The target is a JAB domain-containing protein from the TACK group of archaea, possibly a single domain of it.

Target sequence: MIIIDPCVFEAMQEFAKNSHPHEVIVLLRGEKDGDDILVTDFLLPPFGLGGQGFASFPSHMLPIDFTIMGTAHSHPSGVLRPSTGDLHNFYGRIMMIIGPPYDEPNVAAYRKNGKRVSVKLANPQQ

Starting minibinder sequence: SLEDLTIKELFEKAFEIMDELKDKWKDFQEVDEETADKEIENHKKGMKEEYKKRGFDIDNPELYAKAINNPEIKQHLLKIVIFLKKQQQ

Folding the sequences together gives this model.
């Protein structure tokens, strides 16, 4: 299961909404917790390439960082299934896909083998 | 200590640690051995390209003479090596 901070998720949706109808891609920072993956932040890919109009990024430009659990990207069409190209460019352990309407929890997530993974919004905690 | 290393030695240390991280990288990315090898080599190439833009070329000693005493380059490399060592745990 993927557990994501609601503030992080809402910020990703706002970023994608502001770039619509262009695809965006971001990095998900977090950690493993047993079989769960906790997502606590998102980052733009380096060199200013993580925004508008990019479905992928040059992963070798990242440092080797085991806190980057994977990616999230937007499908402006609203279809939350990964393309063959999405699976080919898979980075990390999870791939999240978000889409319109960006004011609802419209999200899917996948493992490298294309298997869907449940996504849950964490409660705000201290 | 790492602070006693030259810029060249720090750069080479980073590559050594990247090679040591290959098995962990393979498991983390869920890729086969050949793919992990290729990806680690691509990370090394990306690091070379980044520092080449800053005037340091590990593959061409004549070109890094301008960078040999640059404290900013050395501090960046120290941070990278420390970061990579933390990835080893």
């Amino acid at each position: 299961m993927i557990i994501i901070d609601p503030c992080v998720f809402e910020a990703m949706q706002e970023f994608a909404k502001n770039s619509h109808p262009h695809e965006v891609i971001v990095l998900l920072r977090g950690e493993k917790d047993g079989d769960d993956i906790l997502v606590t932040d998102f980052l733009l890919p380096p060199f200013g390439l993580g925004g508008q109009g990019f479905a992928s990024f040059p992963s070798h430009m990242l440092p080797i960082d085991f806190t980057i659990m994977g990616t999230a990207h937007s499908h402006p069409s609203g279809v939350l299934r990964p393309s063959t190209g999405d699976l080919h460019n898979f980075y990390g352990r999870i791939m999240m896909i978000i889409g319109p309407p960006y004011d609802e929890p419209n999200v899917a997530a996948y493992r490298k083998n294309g298997k869907r993974v449940s996504v849950k919004l964490a409660n705000p905690q201290q | 200590s790492l602070e006693d290393l030259t810029i060249k030695e720090l750069f080479e240390k980073a590559f050594e640690i990247m090679d040591e991280l290959k098995d962990k990288w393979k498991d983390f990315q869920e890729v086969d051995e050949e793919t992990a090898d290729k990806e680690i080599e691509n990370h090394k190439k990306g690091m070379k390209e980044e520092y080449k833009k800053r005037g340091f070329d590990i593959d061409n000693p004549e070109l890094y003479a301008k960078a040999i005493n640059n404290p900013e380059i050395k501090q960046h490399l120290l941070k990278i090596v420390i970061f990579l060592k933390k990835q080893q745990q």

Nothing here is measured: all structures and outcomes come from computational prediction.

The first round makes Q29R/F83L in the binder. Q29, on helix 1, hydrogen-bonds to the target's G92 backbone, and F83, on helix 4, rests against target D65. Swapping these in is predicted to leave a far weaker binder, with no reliable placement on the target. Either change could be responsible, and neither is kept.

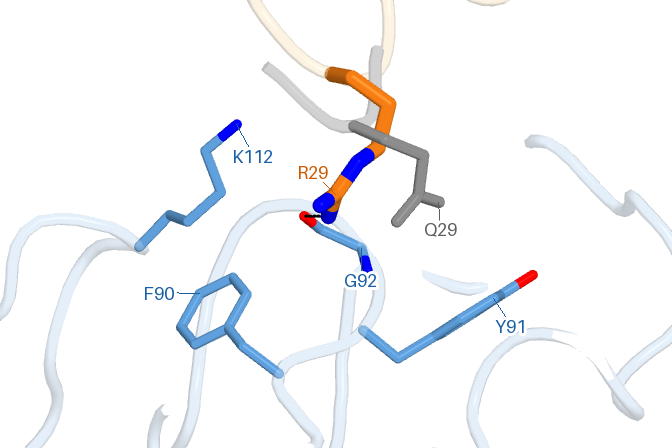
Q29R near target F90, Y91, G92 and K112, with the old side chain gray, the new one orange and target residues blue. Here and below, any dashes link polar atoms that lie close in one sampled model; some don't hold up in repeat predictions, and the text doesn't count them.

Next comes W25L/K38E. Binder W25, on helix 1, lies against target I64, F66 and Y91, while K38, on helix 2, has no lasting contact. After these changes, the modelled binder holds on more loosely than the starting design. L25 reaches only F66, and Q29 loses its hydrogen bond, although binder L21 and F83 settle against target I64. Leucine probably covers this hydrophobic patch less well than tryptophan's broad ring.

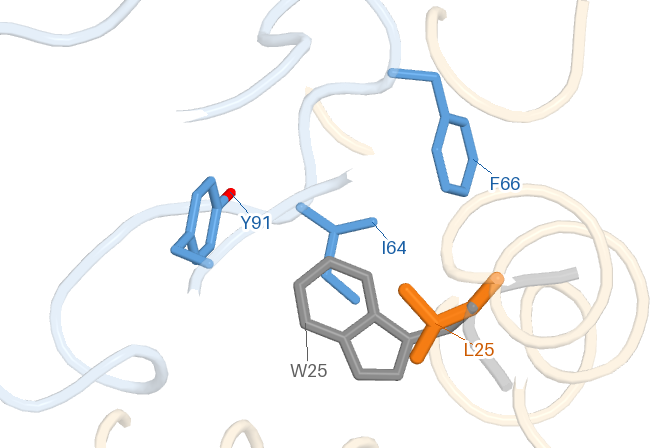
W25L beside target I64, F66 and Y91.

F28M replaces a helix 1 ring that contacts target F66, M69 and R93, at a position whose backbone also hydrogen-bonds to R93. If we introduce it, we see much looser predicted binding and no dependable complex. Methionine is also hydrophobic, so the site seems to need a ring's flat, rigid shape.

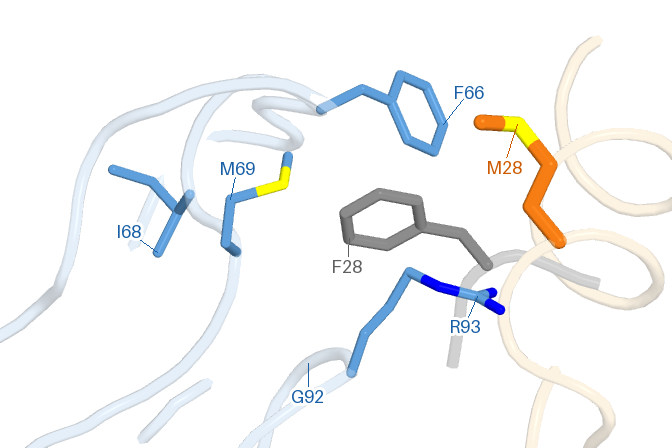
F28M among target F66, I68, M69, G92 and R93.

Q29W changes only the glutamine that bonds to the target's G92 backbone. Computationally, this binder compares very unfavorably with the starting design, and its position becomes uncertain. The bulky indole may be unable to fit or to reproduce the amide's hydrogen bond.

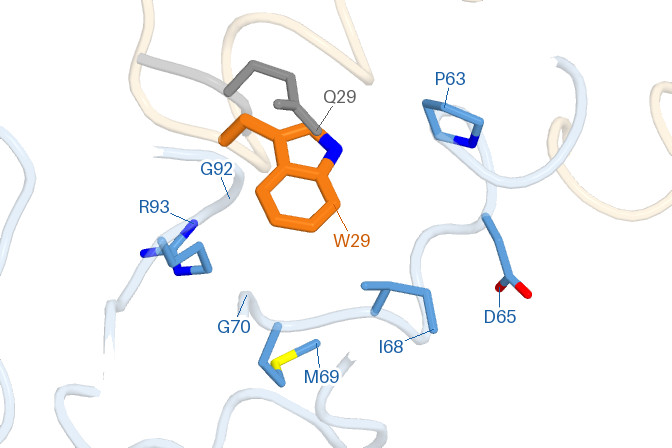
Q29W with target residues including I68, M69, G92 and R93.

N42L/E50K alters helix 2, where N42 touches target H60 and E50 has no regular partner. Once these changes are in place, the binder is predicted to bind more tightly, and this becomes the best design so far. L42 still meets H60, and K50 has no regular partner either. Leucine may suit the histidine ring or stabilize the helix better than asparagine, but the contacts do not explain the gain.

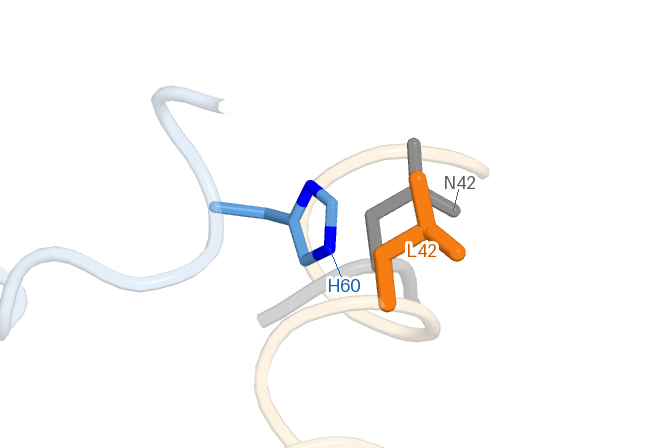
N42L next to target H60.

L21V/F28Q returns to helix 1. L21 grazes target I64 and F66, while F28 now nestles among F66, I68, M69 and R93. If the binder undergoes both changes, its complex is expected to form far less readily, and no convincing arrangement emerges. Losing the ring is the likely cause, given F28M, though valine may contribute.

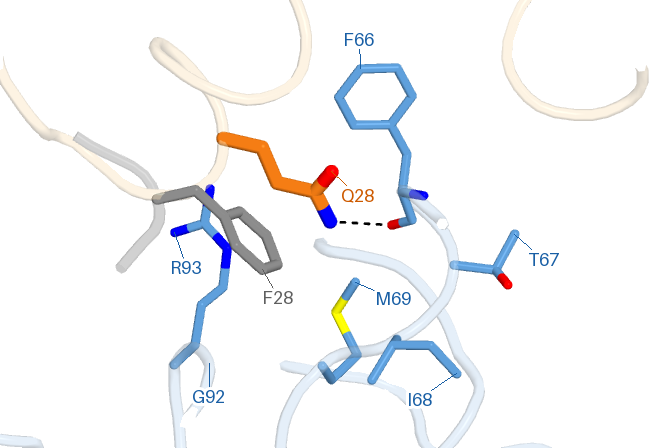
F28Q among target F66, T67, I68, M69, G92 and R93.

F28Y adds a hydroxyl to that same ring. Swapping it in gives a stronger predicted binder, the new best design so far. Y28 contacts target F66, Y91, G92 and R93 and hydrogen-bonds to the I68 backbone. Binder K50 also gains a bond to the target's M61 backbone, while binder D27 and E30 lose polar links to R93. Tyrosine probably helps by keeping the aromatic packing while satisfying an exposed backbone group.

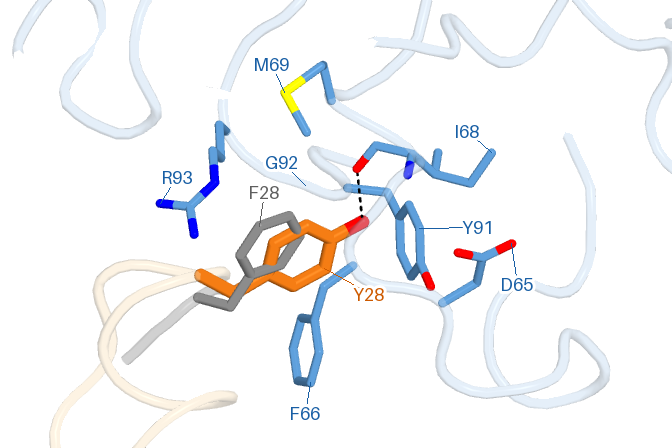
F28Y with target residues including F66, I68, Y91, G92 and R93.

I40L/L42F changes two helix 2 residues: I40 brushes target I64, and L42 leans on target H60. Afterwards, the modelled binder holds on far more loosely than the best design so far, with no trustworthy binding position. Phenylalanine may crowd H60, or the differently branched leucine may disturb the helix's packing; this round cannot tell us which.

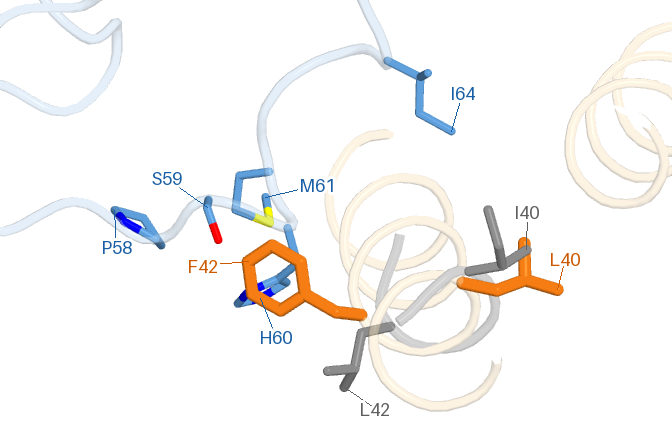
I40L/L42F near target P58, S59, H60, M61 and I64.

In M18L/L42R, the old residues are M18, on helix 1 and in slight contact with target I64, and again L42, against target H60. Introducing the pair loosens predicted binding. Both new residues keep those contacts, but binder K50 loses hold of target M61. That loss may matter, although we cannot trace it to one change.

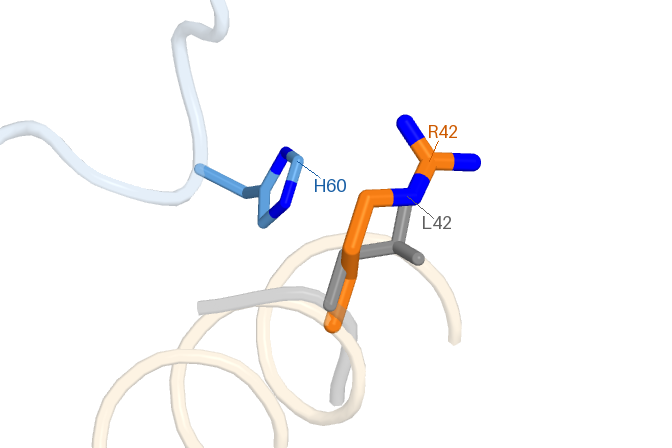
L42R next to target H60.

Y28L/E30Q replaces the tyrosine bonded to the target's I68 backbone and a loop glutamate that forms a salt bridge with target R111. Computationally, this binder fares much worse than the best design so far and finds no clear placement. Leucine offers neither ring nor hydroxyl, and glutamine lacks the charge, so both losses could count.

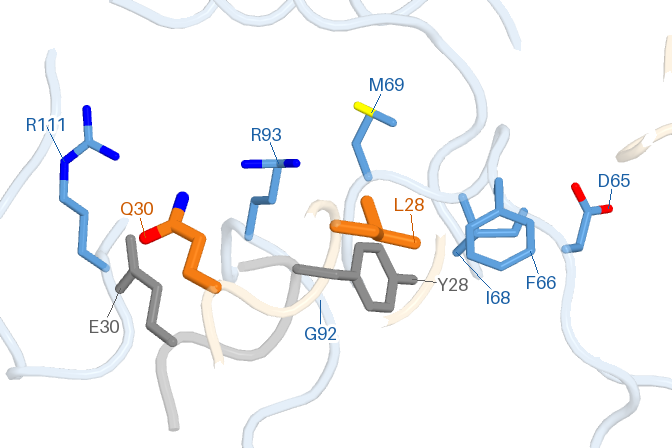
Y28L/E30Q with target residues including F66, I68, R93 and R111.

E30D/F83H shortens that same loop acid and replaces the helix 4 ring resting on target D65. With both in place, the binder is predicted to bind more tightly, so we carry them forward. D30 gives up the R111 salt bridge and only skims target K112. H83 stays against D65 and adds a hydrogen bond to the target's I64 backbone. A polar ring plausibly suits this spot, though its effect is not separated from that of D30.

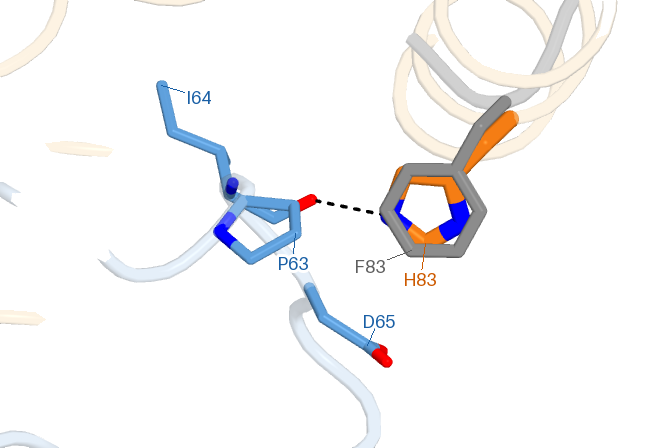
F83H beside target P63, I64 and D65.

L21M/L42R changes two leucines now making only light contact, L21 with target I64 and F66, and L42 with target H60. The resulting complex is expected to form less readily. M21 sits more fully against its partners, and R42 meets H60 and hydrogen-bonds to target S59, yet binder W25 and Y28 both lose target Y91. New peripheral contacts may not repay a loss at the aromatic center.

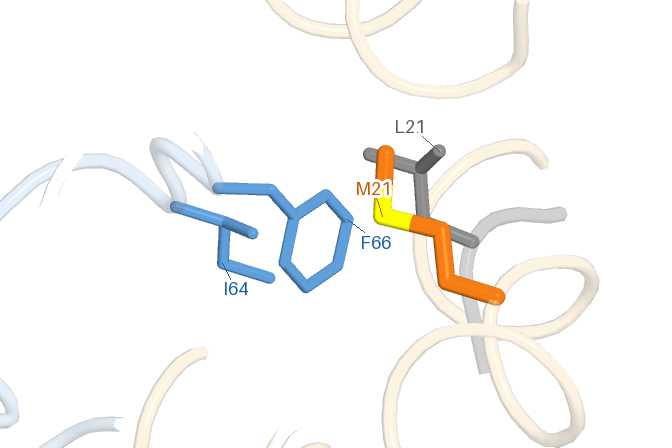
L21M beside target I64 and F66.

Y28D puts an acid in place of the tyrosine that spans target F66, I68, Y91, G92 and R93. This swap leaves a far weaker predicted binder, with no credible complex. Even with R93 nearby, a short, charged side chain probably cannot fill a largely hydrophobic site.

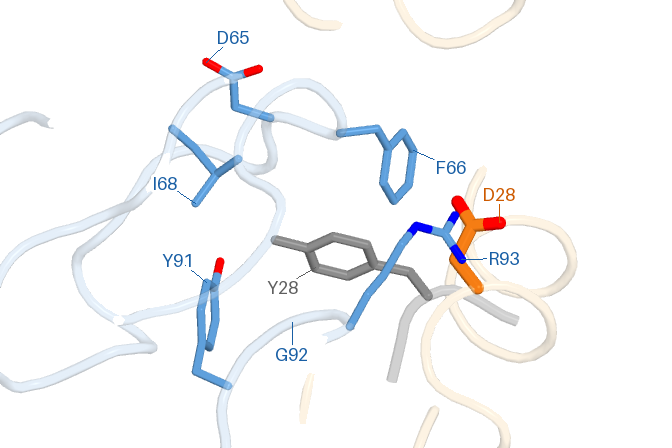
Y28D among target D65, F66, I68, Y91, G92 and R93.

W25Y/Y28Q changes that tyrosine together with the tryptophan covering target I64, F66 and Y91. After this, the binder's computed hold is far looser, and its placement is unresolved. Losing the ring at 28 could account for it, so we learn little about tyrosine at 25.

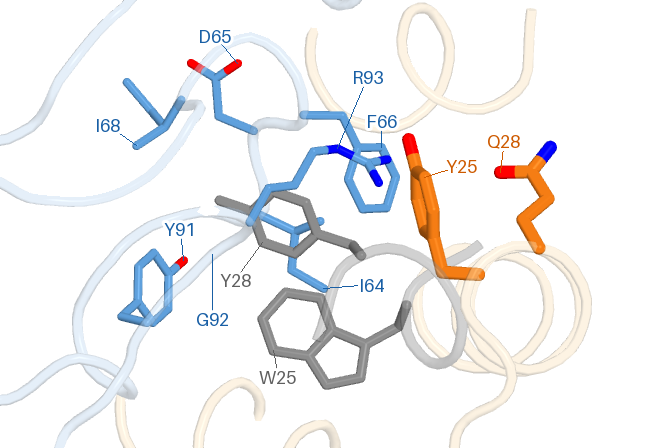
W25Y/Y28Q with target residues including I64, F66, I68, Y91 and R93.

D30V/H83N replaces the aspartate skimming target K112 and the histidine engaging target I64 and D65. If we introduce both, predicted binding is much looser. V30 has no lasting contact, and N83 keeps the I64 backbone bond but leaves D65. The hydrogen bond may need a ring's packing alongside it, or the loop may tolerate valine poorly.

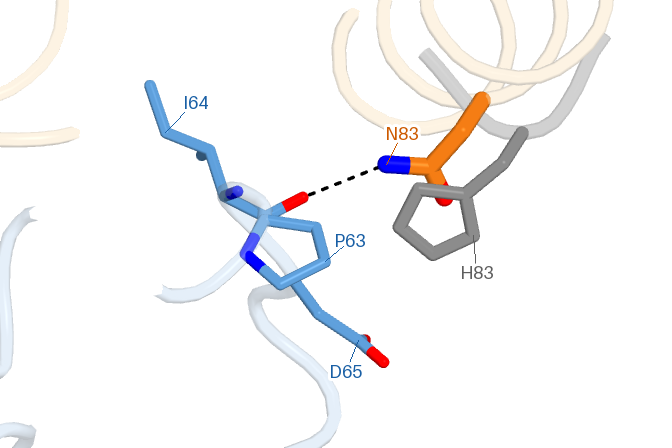
H83N beside target P63, I64 and D65.

K50I replaces the helix 2 lysine that bonds to the target's M61 backbone. Computationally, this binder binds comparably to the best design so far, which stays in place with its lysine. I50 lies against M61, so hydrophobic contact seems to make up for the lost hydrogen bond.

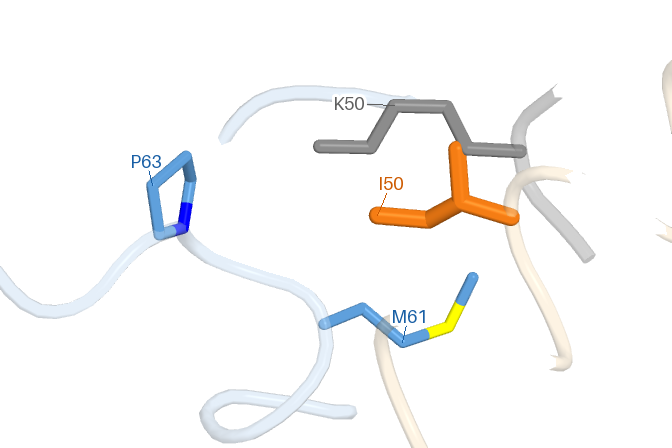
K50I near target M61 and P63.

Y28Q/K50F changes the residues bonded to the target's I68 and M61 backbones, respectively. With both changes, the complex is expected to form far less readily. Q28 retains only F66 and a backbone bond to R93, and F50 just grazes M61. Binder W25 also loses target Y91, and Q29 its bond to G92. The ring at 28 may therefore help position its neighbors, though F50 could share the blame.

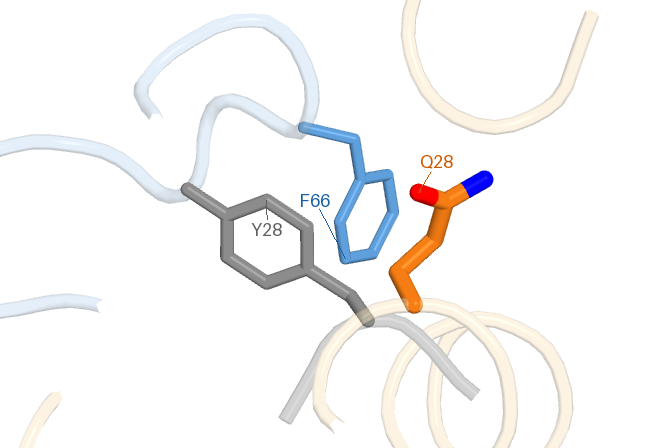
Y28Q beside target F66.

The best design overall carries F28Y/E30D/N42L/E50K/F83H. It is predicted to bind far better than the starting design, with a confidently modelled interface.

Final sequence: SLEDLTIKELFEKAFEIMDELKDKWKDYQDVDEETADKEIELHKKGMKEKYKKRGFDIDNPELYAKAINNPEIKQHLLKIVIHLKKQQQ

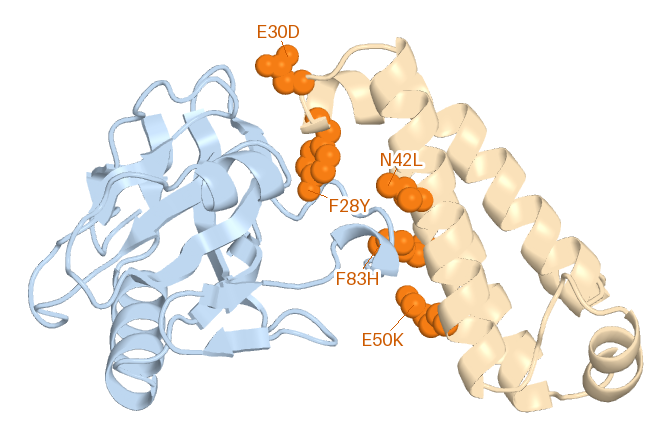
The final complex, with the target pale blue, the binder pale orange and side chains that differ from the start as orange spheres.

For this target, the predictions favor aromatic residues on helix 1 covering target I64, F66 and Y91: tryptophan at binder position 25 and, above all, tyrosine at 28, which also bonds to the I68 backbone. Around them, they favor polar groups that meet the target's backbone: glutamine at 29 for G92, and histidine at 83, introduced with aspartate at 30, for I64. In the final model, binder H43 and Q87 make similar bonds to target S59 and F66, and binder D27 pairs with target R93, though these positions are untested. Leucine appears to suit 42, while 50 accepts lysine or isoleucine.

The predictions argue most strongly against a nonaromatic residue at 28 or tryptophan at 29. With less certainty, since these come only in pairs, they also disfavor leucine at 25, arginine at 29, arginine or phenylalanine at 42, and giving up the ring at 83.